The target was a plasmid stabilization system protein, or possibly a single domain of it, and the binder was a nanobody (VHH).

Target sequence: MDRYTVNTPQTIFDQIKSIKNYIQDVLLSPDAALKTSQLLLEGIKSLQTFPERGFDADEKVGRQISKQYKTFGIVIANRKYLLFYNINTEDKIVNVTHLLPVKSDYAKLFL

Starting nanobody: DVQLVESGGGLVHPGGSLRLSCAASGRTFSISLMGWFRQAPGKDREFVAAISWRGGSTYYADSVQGRFTISRDNDKNSVYLQMNSLKPEDTAVYYCAADEYGSPDLDSDDFEYWGRGTQVTVSS

Predicted starting complex, target first:
């Protein structure tokens, strides 16, 4: 079984914290905040195995997001968030690049 | 939306081979991941194999690695499972599954579309 190292920038962890705090403090839903943050972290960890299962993010956005690597995506946290990443197959590394709400205009992010 | 139809199941002796087919129809352009699951009587539905639709990358459960091969034909919107060296424990209903967005795990709860299944029986 091939295991990938999942390289996750601090900005992604900061985003997860911001999402958790918003649900907890603005939406007044502390149980949901904890559950959502756990599901986001589990979604990132899942990329250790078969990260190629993700959809073709370049095709869905309509342009090449990275010059060096194809960009993949999966939906996580009860299909509420998109996780974008690329795969370095040679070194067995997954590089997480974006965490975005499914209901966002993420295509404009890459213009 | 997306409909999946399995075929190719049947009765085979241990050590034999079968080839399952799954034809997809409807909104097939949105599929990114297809796979096979199986359910034996009295057991939970379990993952067998998956293939990424555009890239053709494959992944197998440990129990079938080296014996089963998943493949696809994009022109026919079809996925196949070649099952070799069949064992009595491979006896199950086999289901084709598909998903638009790739799942966080290869769990049956994570796939959006399902076929009705085809019976495979491996018996002396």
């Amino acid at each position: 079984m091939d295991r990938y190292t999942v390289n996750t920038p601090q900005t992604i962890f900061d985003q997860i914290k911001s999402i958790k705090n918003y649900i907890q403090d603005v939406l007044l839903s502390p149980d949901a905040a904890l559950k959502t943050s756990q599901l986001l972290l589990e979604g990132i960890k899942s990329l250790q195995t078969f990260p190629e299962r993700g959809f073709d993010a370049d095709e869905k956005v309509g342009r090449q997001i990275s010059k060096q690597y194809k960009t993949f995506g999966i939906v996580i946290a009860n299909r509420k968030y998109l996780l974008f990443y690329n795969i370095n197959t040679e070194d067995k590394i997954v590089n997480v690049t974006h965490l975005l709400p499914v209901k966002s205009d993420y295509a404009k992010l890459f213009l | 939306d997306v409909q999946l139809v399995e075929s190719g199941g049947g009765l085979v002796h241990p050590g034999g081979s079968l080839r399952l087919s799954c034809a997809a129809s409807g909104r097939t352009f949105s599929i990114s991941l297809m796979g096979w699951f199986r359910q034996a009587p009295g057991k939970d539905r379990e993952f067998v194999a998956a293939i990424s639709w555009r890239g053709g990358s494959t992944y197998y459960a440990d129990s079938v690695q080296g014996r089963f091969t998943i493949s696809r034909d994009n022109d026919k919107n079809s996925v196949y499972l070649q099952m070799n060296s069949l064992k009595p424990e491979d006896t199950a209903v086999y289901y084709c599954a598909a998903d638009e967005y790739g799942s966080p795990d290869l769990d049956s709860d994570d796939f959006e579309y399902w076929g009705r299944g085809t019976q495979v029986t491996v018996s002396s």

The site combined aromatic and aliphatic side chains, notably target F50, F55 and V75, with charged ones, including target E52, R53, E59, K60 and R79. All three binding loops of the nanobody, CDR1 to CDR3, reached it. Numbering here is sequential along each chain and follows no antibody scheme.

Nothing here was measured; every structure and every effect on binding is a prediction. Each round made one or more swaps in the reference, meaning the best nanobody up to that point.

## Round 1: D99K

D99K reversed the charge of a CDR3 aspartate that formed a salt bridge with target R79. The variant was predicted to bind far worse and was dropped. It could not be placed reliably on the target, so its contacts were unknown. Repulsion between the lysine and the target arginine was a plausible cause.

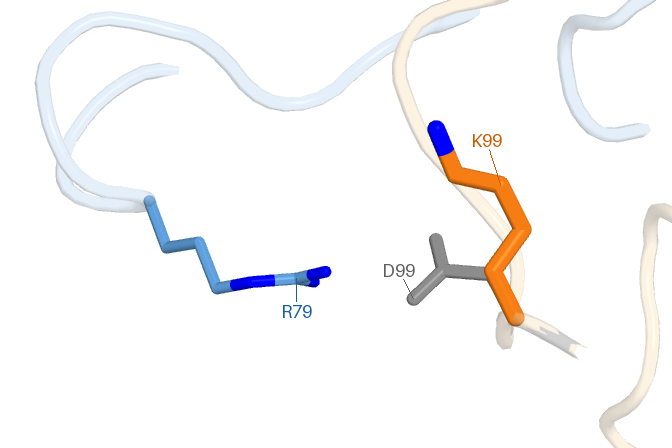
D99K beside target R79, with the variant laid onto the reference pose and the old side chain in gray, the new one in orange and target residues in blue. The close-ups each come from a single predicted structure, whose polar contacts are dashed; the description keeps to bonds found in a majority of the models.

## Round 2: A50Y

A50Y enlarged a CDR2 alanine that only grazed target F50. The swap was predicted to be advantageous, and the variant became the reference. The tyrosine rested against target F50, which also gained binder S57 as a partner while losing binder L33. Binder L106 now reached target T49 and R53. The ring probably filled space that alanine had left empty beside the target phenylalanine.

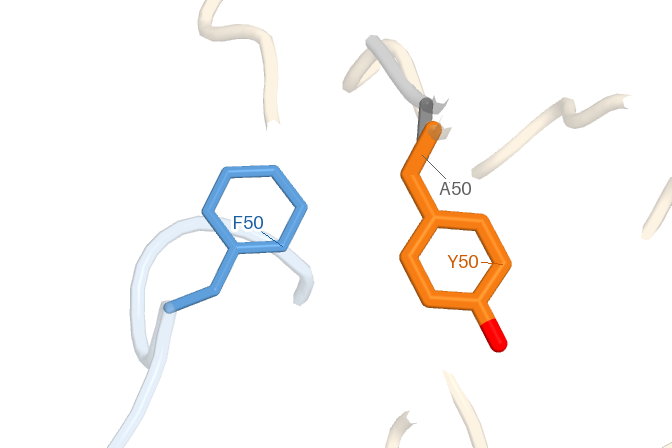
A50Y and target F50.

## Round 3: Y59L/D110N

Y59L/D110N changed a CDR2 tyrosine lying against target M1, T49 and F50, and a CDR3 aspartate joined to target R79 by a salt bridge and a backbone hydrogen bond. Predicted binding was worse, and neither swap was kept. The leucine no longer reached target T49, and the asparagine retained only the hydrogen bond. Binder D99 lost its bridge to target R79, while binder E100 and Y101 lost interactions with target K60. The missing ring, the missing charge or both could have been responsible.

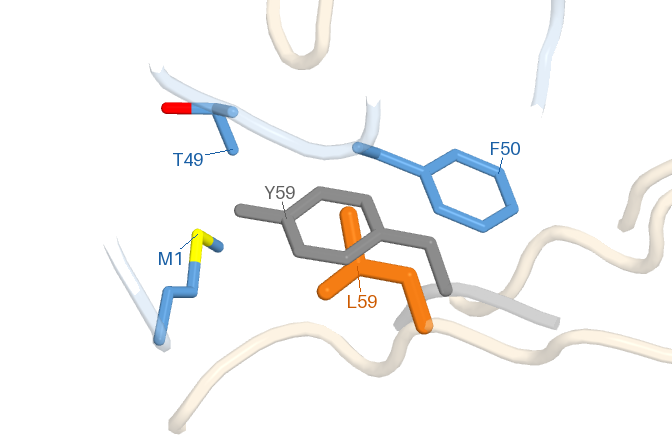
Y59L with target M1, T49 and F50.

## Round 4: S57L

S57L put leucine in place of a CDR2 serine that sat against target F50 and E52. This was predicted to be very damaging, so the serine stayed. The leucine touched the same residues, leaving the loss unexplained by contacts. A bulky, nonpolar group may have been a poor neighbor for the target glutamate.

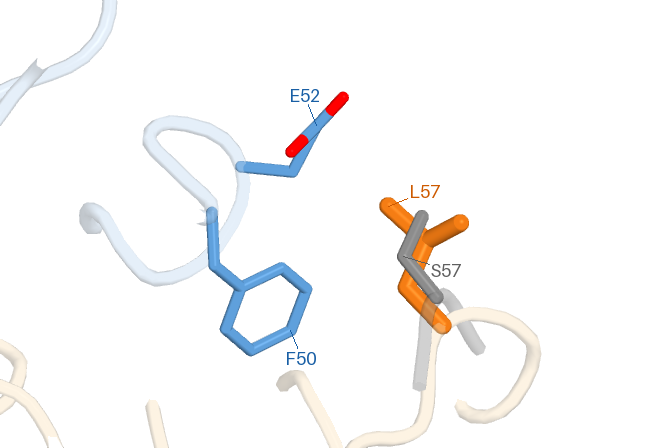
S57L beside target F50 and E52.

## Round 5: D110E

D110E lengthened the CDR3 acid that held target R79 through a salt bridge and a backbone hydrogen bond. The swap was predicted to be tolerated without benefit, and the reference stood. Glutamate kept the hydrogen bond but not the bridge, which suggested that this charge pair contributed little.

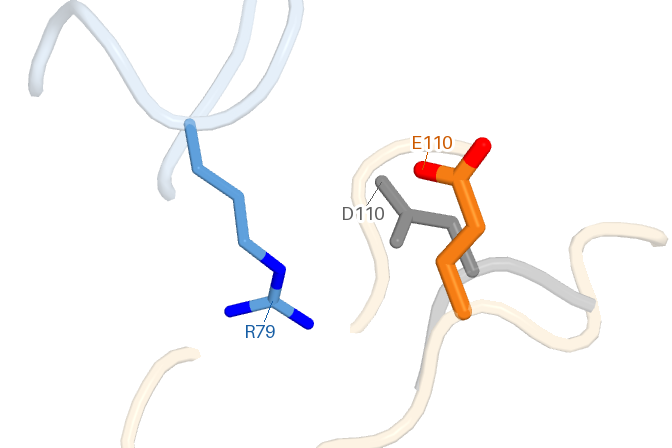
D110E and target R79.

## Round 6: L33I

L33I moved the branch point of a CDR1 side chain that leaned on target R53. The variant was predicted to bind more weakly and was set aside. Isoleucine kept that contact and added target F50, so the contacts did not account for the result. Branching nearer the backbone may have fitted the loop less well.

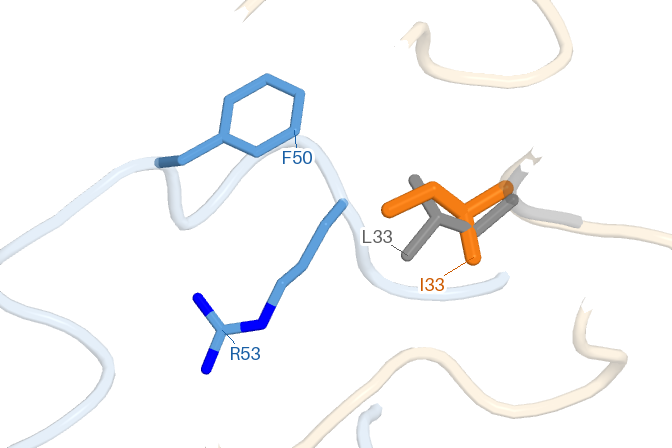
L33I with target F50 and R53.

## Round 7: G102P

G102P replaced a CDR3 glycine that had only glancing contact with target R53 and F55. Predicted to bind far more tightly, this variant took over as the reference. The proline nestled against both residues and made a backbone-to-backbone hydrogen bond with target V75. Its ring probably supplied nonpolar surface while holding a flexible loop in a suitable shape.

Neighboring contacts shifted too. Binder L33 met target F50, binder E100 lay against target K60, and binder Y101 gained a backbone hydrogen bond to target R79. That arginine lost its bridge to binder D99 and its hydrogen bond with binder D110, and binder S57 left target F50.

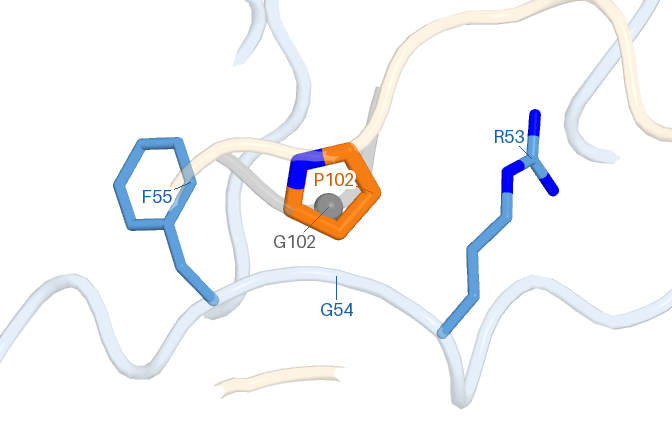
G102P with target R53, G54 and F55.

## Round 8: P102Q

P102Q exchanged the proline, with its contacts to target R53, F55 and V75, for a flexible polar residue. The result was predicted to bind far worse, and proline was retained. Glutamine touched target V75 and hydrogen-bonded to target R79, but gave up the backbone bond and the packing against target R53 and F55. Binder E100 and Y101 also parted from target K60. The contacts lost in the previous round returned, apparently without making up for the proline's fit and rigidity.

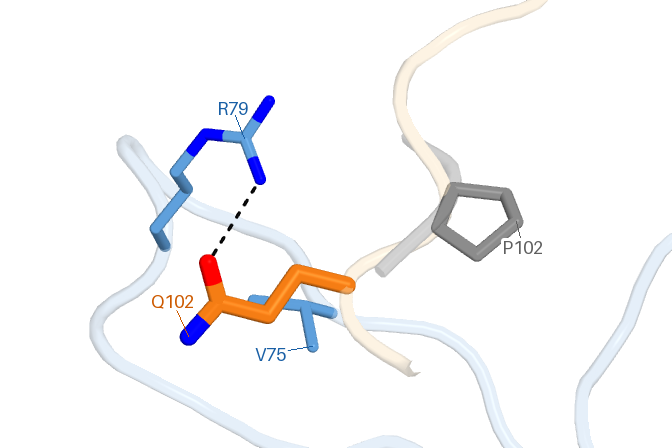
P102Q near target V75 and R79, with the old binder laid onto the new pose.

## Round 9: F29G/Y59N

F29G/Y59N removed a CDR1 phenylalanine with no lasting target contact and the CDR2 tyrosine that covered target T49 and F50. Together the swaps were predicted to be severely damaging, and both were discarded. Asparagine reached only target F50, and binder E100 stopped packing against target K60. Glycine might have loosened CDR1, or the tyrosine ring might have been missed; the pair could not separate these effects.

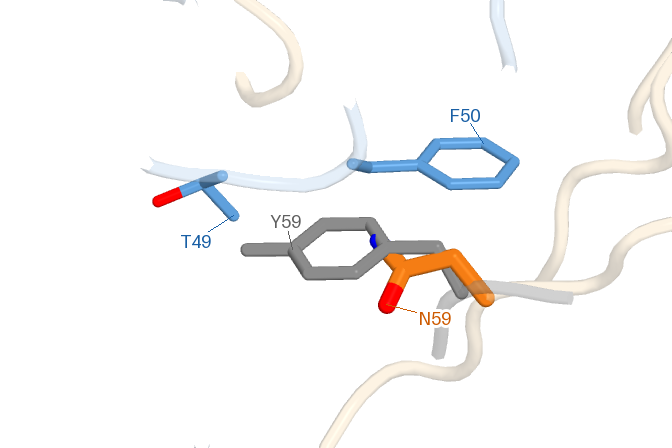
Y59N beside target T49 and F50.

## Round 10: S57T/Y59N

S57T/Y59N altered the CDR2 serine next to target E52 and the tyrosine over target T49 and F50. Far weaker binding was predicted, leaving the reference unchanged. No dependable arrangement of the complex emerged. Crowding by threonine and loss of the aromatic ring were both possible causes.

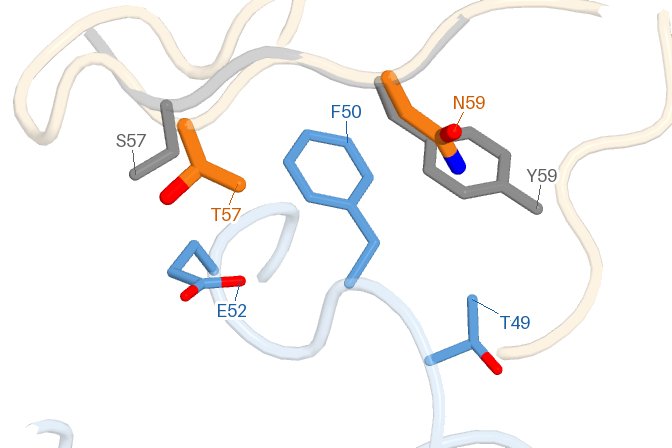
S57T/Y59N laid onto the reference pose, with target T49, F50 and E52.

## Round 11: E100K/P104A

E100K/P104A fell within CDR3. The glutamate had lain against target K60 in a salt bridge, while the proline had touched target I76 and made a backbone hydrogen bond to target R53. The variant was predicted to bind better, and both swaps were carried forward.

Lysine merely brushed target F55. Alanine kept the bond to target R53 and added a backbone-to-backbone bond with target V75, against which binder Y101 no longer packed. Unlike proline, alanine has a backbone NH to donate, which may have outweighed the lost salt bridge, although neither swap was tested alone.

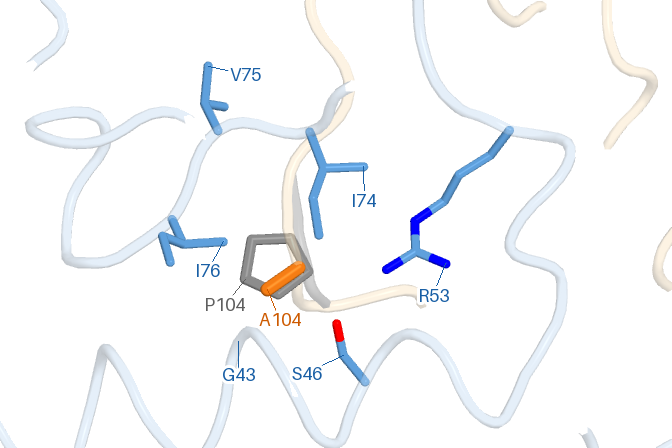
P104A among target G43, S46, R53, I74, V75 and I76.

## Round 12: S52F

S52F placed a large ring at a CDR2 serine that just skimmed target F50 and E52. It was predicted to be highly damaging and was not adopted. The bound position of the variant was too uncertain to interpret. There may simply have been no room for phenylalanine.

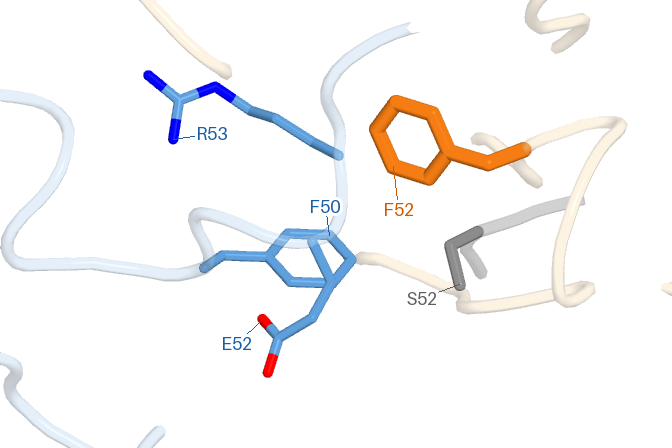
S52F with target F50, E52 and R53.

## Round 13: T58S/Y59F

T58S/Y59F trimmed adjacent CDR2 residues: a threonine in faint contact with target M1 and F50, and the tyrosine against target M1, T49 and F50. Predicted binding was about the same, so the reference remained. Serine still grazed target F50, and phenylalanine kept all the tyrosine's partners. The tyrosine hydroxyl appeared dispensable.

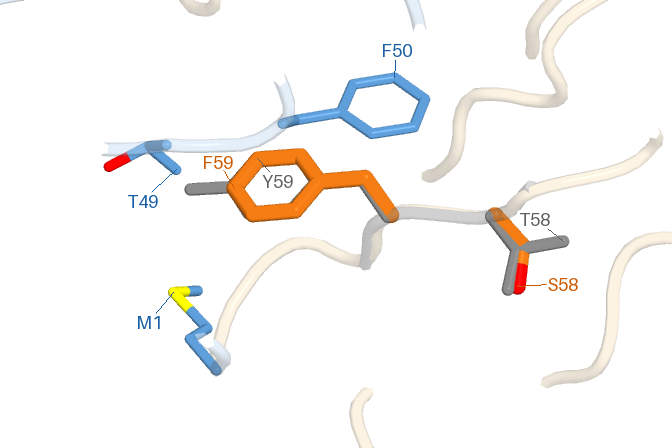
T58S/Y59F with target M1, T49 and F50.

## Round 14: T58F

T58F enlarged the same threonine at the fringe of target M1 and F50. The swap was predicted to be tolerated, with no real change, and was not kept. Even phenylalanine made only marginal contact with target F50, so this side chain probably pointed away from the interface.

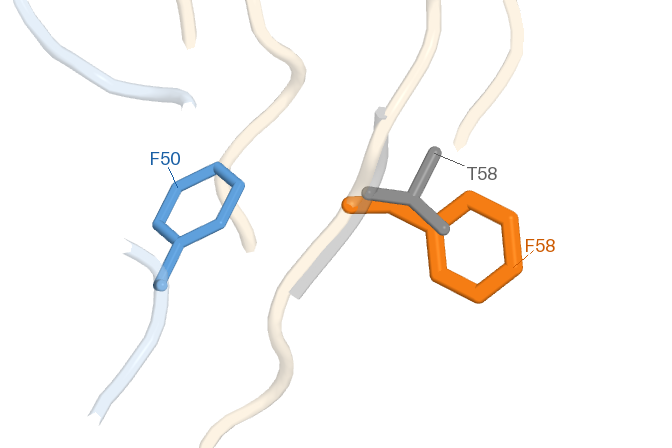
T58F and target F50.

## Round 15: P102G

P102G restored glycine where proline had pressed against target R53 and F55 and bonded to the backbone of target V75. The reversion was predicted to bind far more weakly and was rejected. Glycine kept the backbone bond but lost the packing. Binder Y101 regained target V75, while target R79 lost its hydrogen bond with binder Y101 and its bridge to binder D110. Since the bond to target V75 survived, proline's advantage more likely lay in packing and stiffness.

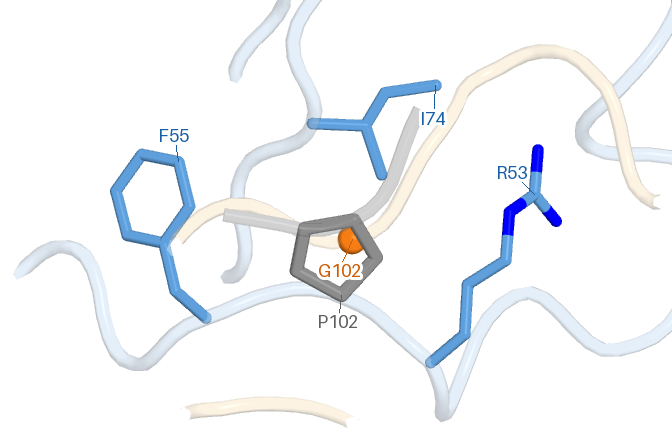
P102G with target R53, F55 and I74.

## Round 16: S32M/Y101L

S32M/Y101L changed a CDR1 serine and a CDR3 tyrosine that both touched target F55. The tyrosine also met target K60 and made a backbone hydrogen bond to target R79. The pair was predicted to bind worse and was dropped. Methionine found no steady partner, and leucine lost target K60 while keeping the other contacts. Binder S52 gained target E52, and binder W53 touched target D56 and hydrogen-bonded to the backbone of target G54. These gains apparently did not offset the losses, for which either swap could have been responsible.

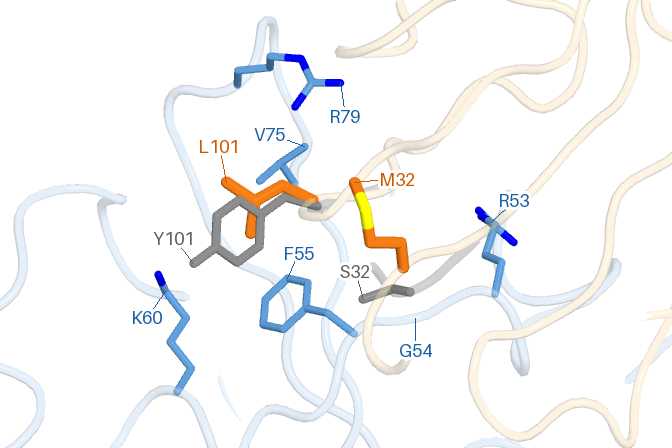
S32M/Y101L among target R53, G54, F55, K60, V75 and R79.

## Round 17: Y59H

Y59H put a smaller, more polar ring where tyrosine met target M1, T49 and F50. The variant was predicted to bind about as well, and tyrosine stayed. Histidine kept target M1 and F50 but not T49, suggesting that a flat ring mattered more than reaching the target threonine.

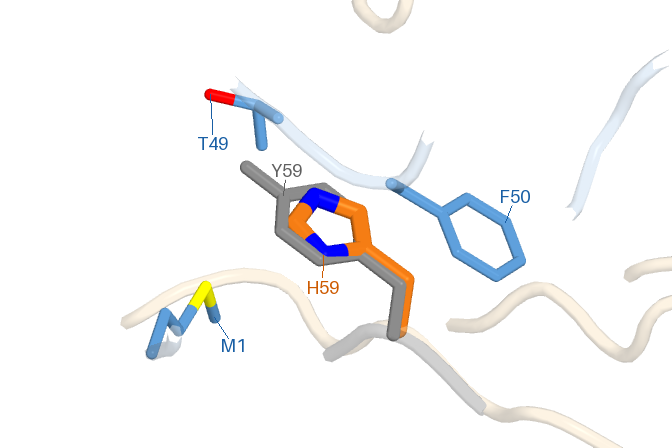
Y59H beside target M1, T49 and F50.

## Round 18: Y59F

Y59F, now on its own, removed the hydroxyl from the tyrosine over target M1, T49 and F50. Predicted binding was essentially unchanged, and the reference held. Phenylalanine kept target T49 and F50 but not M1. Contact with target F50 was thus the feature shared by all the tolerated rings.

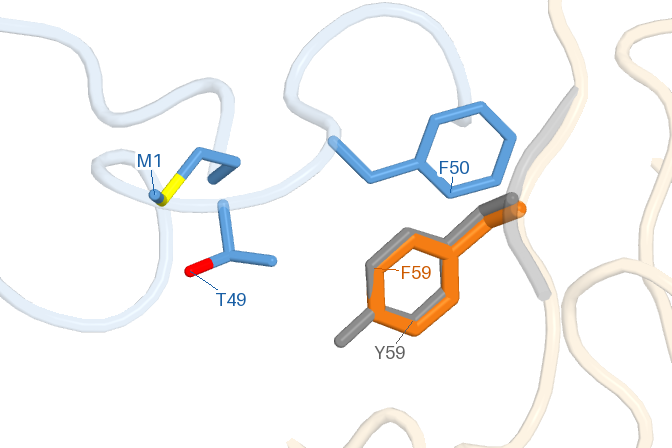
Y59F beside target M1, T49 and F50.

## The final design and what the target favored

The best design came from round 11 and carried A50Y/E100K/G102P/P104A. It was predicted to bind far better than the starting nanobody, and its interface was modelled with confidence.

Final nanobody: DVQLVESGGGLVHPGGSLRLSCAASGRTFSISLMGWFRQAPGKDREFVAYISWRGGSTYYADSVQGRFTISRDNDKNSVYLQMNSLKPEDTAVYYCAADKYPSADLDSDDFEYWGRGTQVTVSS

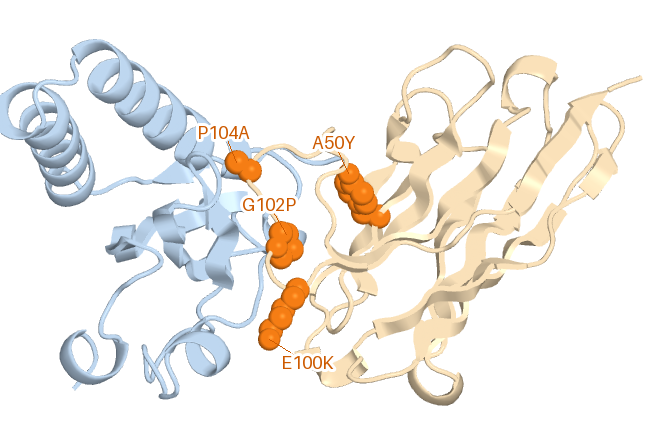
The whole final complex, with the target in pale blue, the binder in pale orange and the side chains of A50Y/E100K/G102P/P104A as orange spheres.

The predictions favored a binder that surrounded target F50 with aromatic and aliphatic side chains, here binder L33, Y50, Y59 and L106. Tyrosine outperformed alanine at binder position 50, and leucine outperformed isoleucine at 33. Binder position 59 accepted tyrosine, phenylalanine or histidine, whereas leucine and asparagine were tried only in pairs, all of which fared worse. Binder position 58 was permissive.

In CDR3, the clearest predicted gain came from proline at 102, set against target R53 and F55. Binder P102 and A104 both bonded to the backbone of target V75, though the benefit of A104 was never separated from that of binder K100. Binder Y101 spanned target F55 and K60, and the binder acids D99 and D110 faced target R79, with glutamate also acceptable at 110. The binder changes most clearly disfavored were lysine at 99, glycine or glutamine at 102, and bulky nonpolar side chains in place of S52 or S57.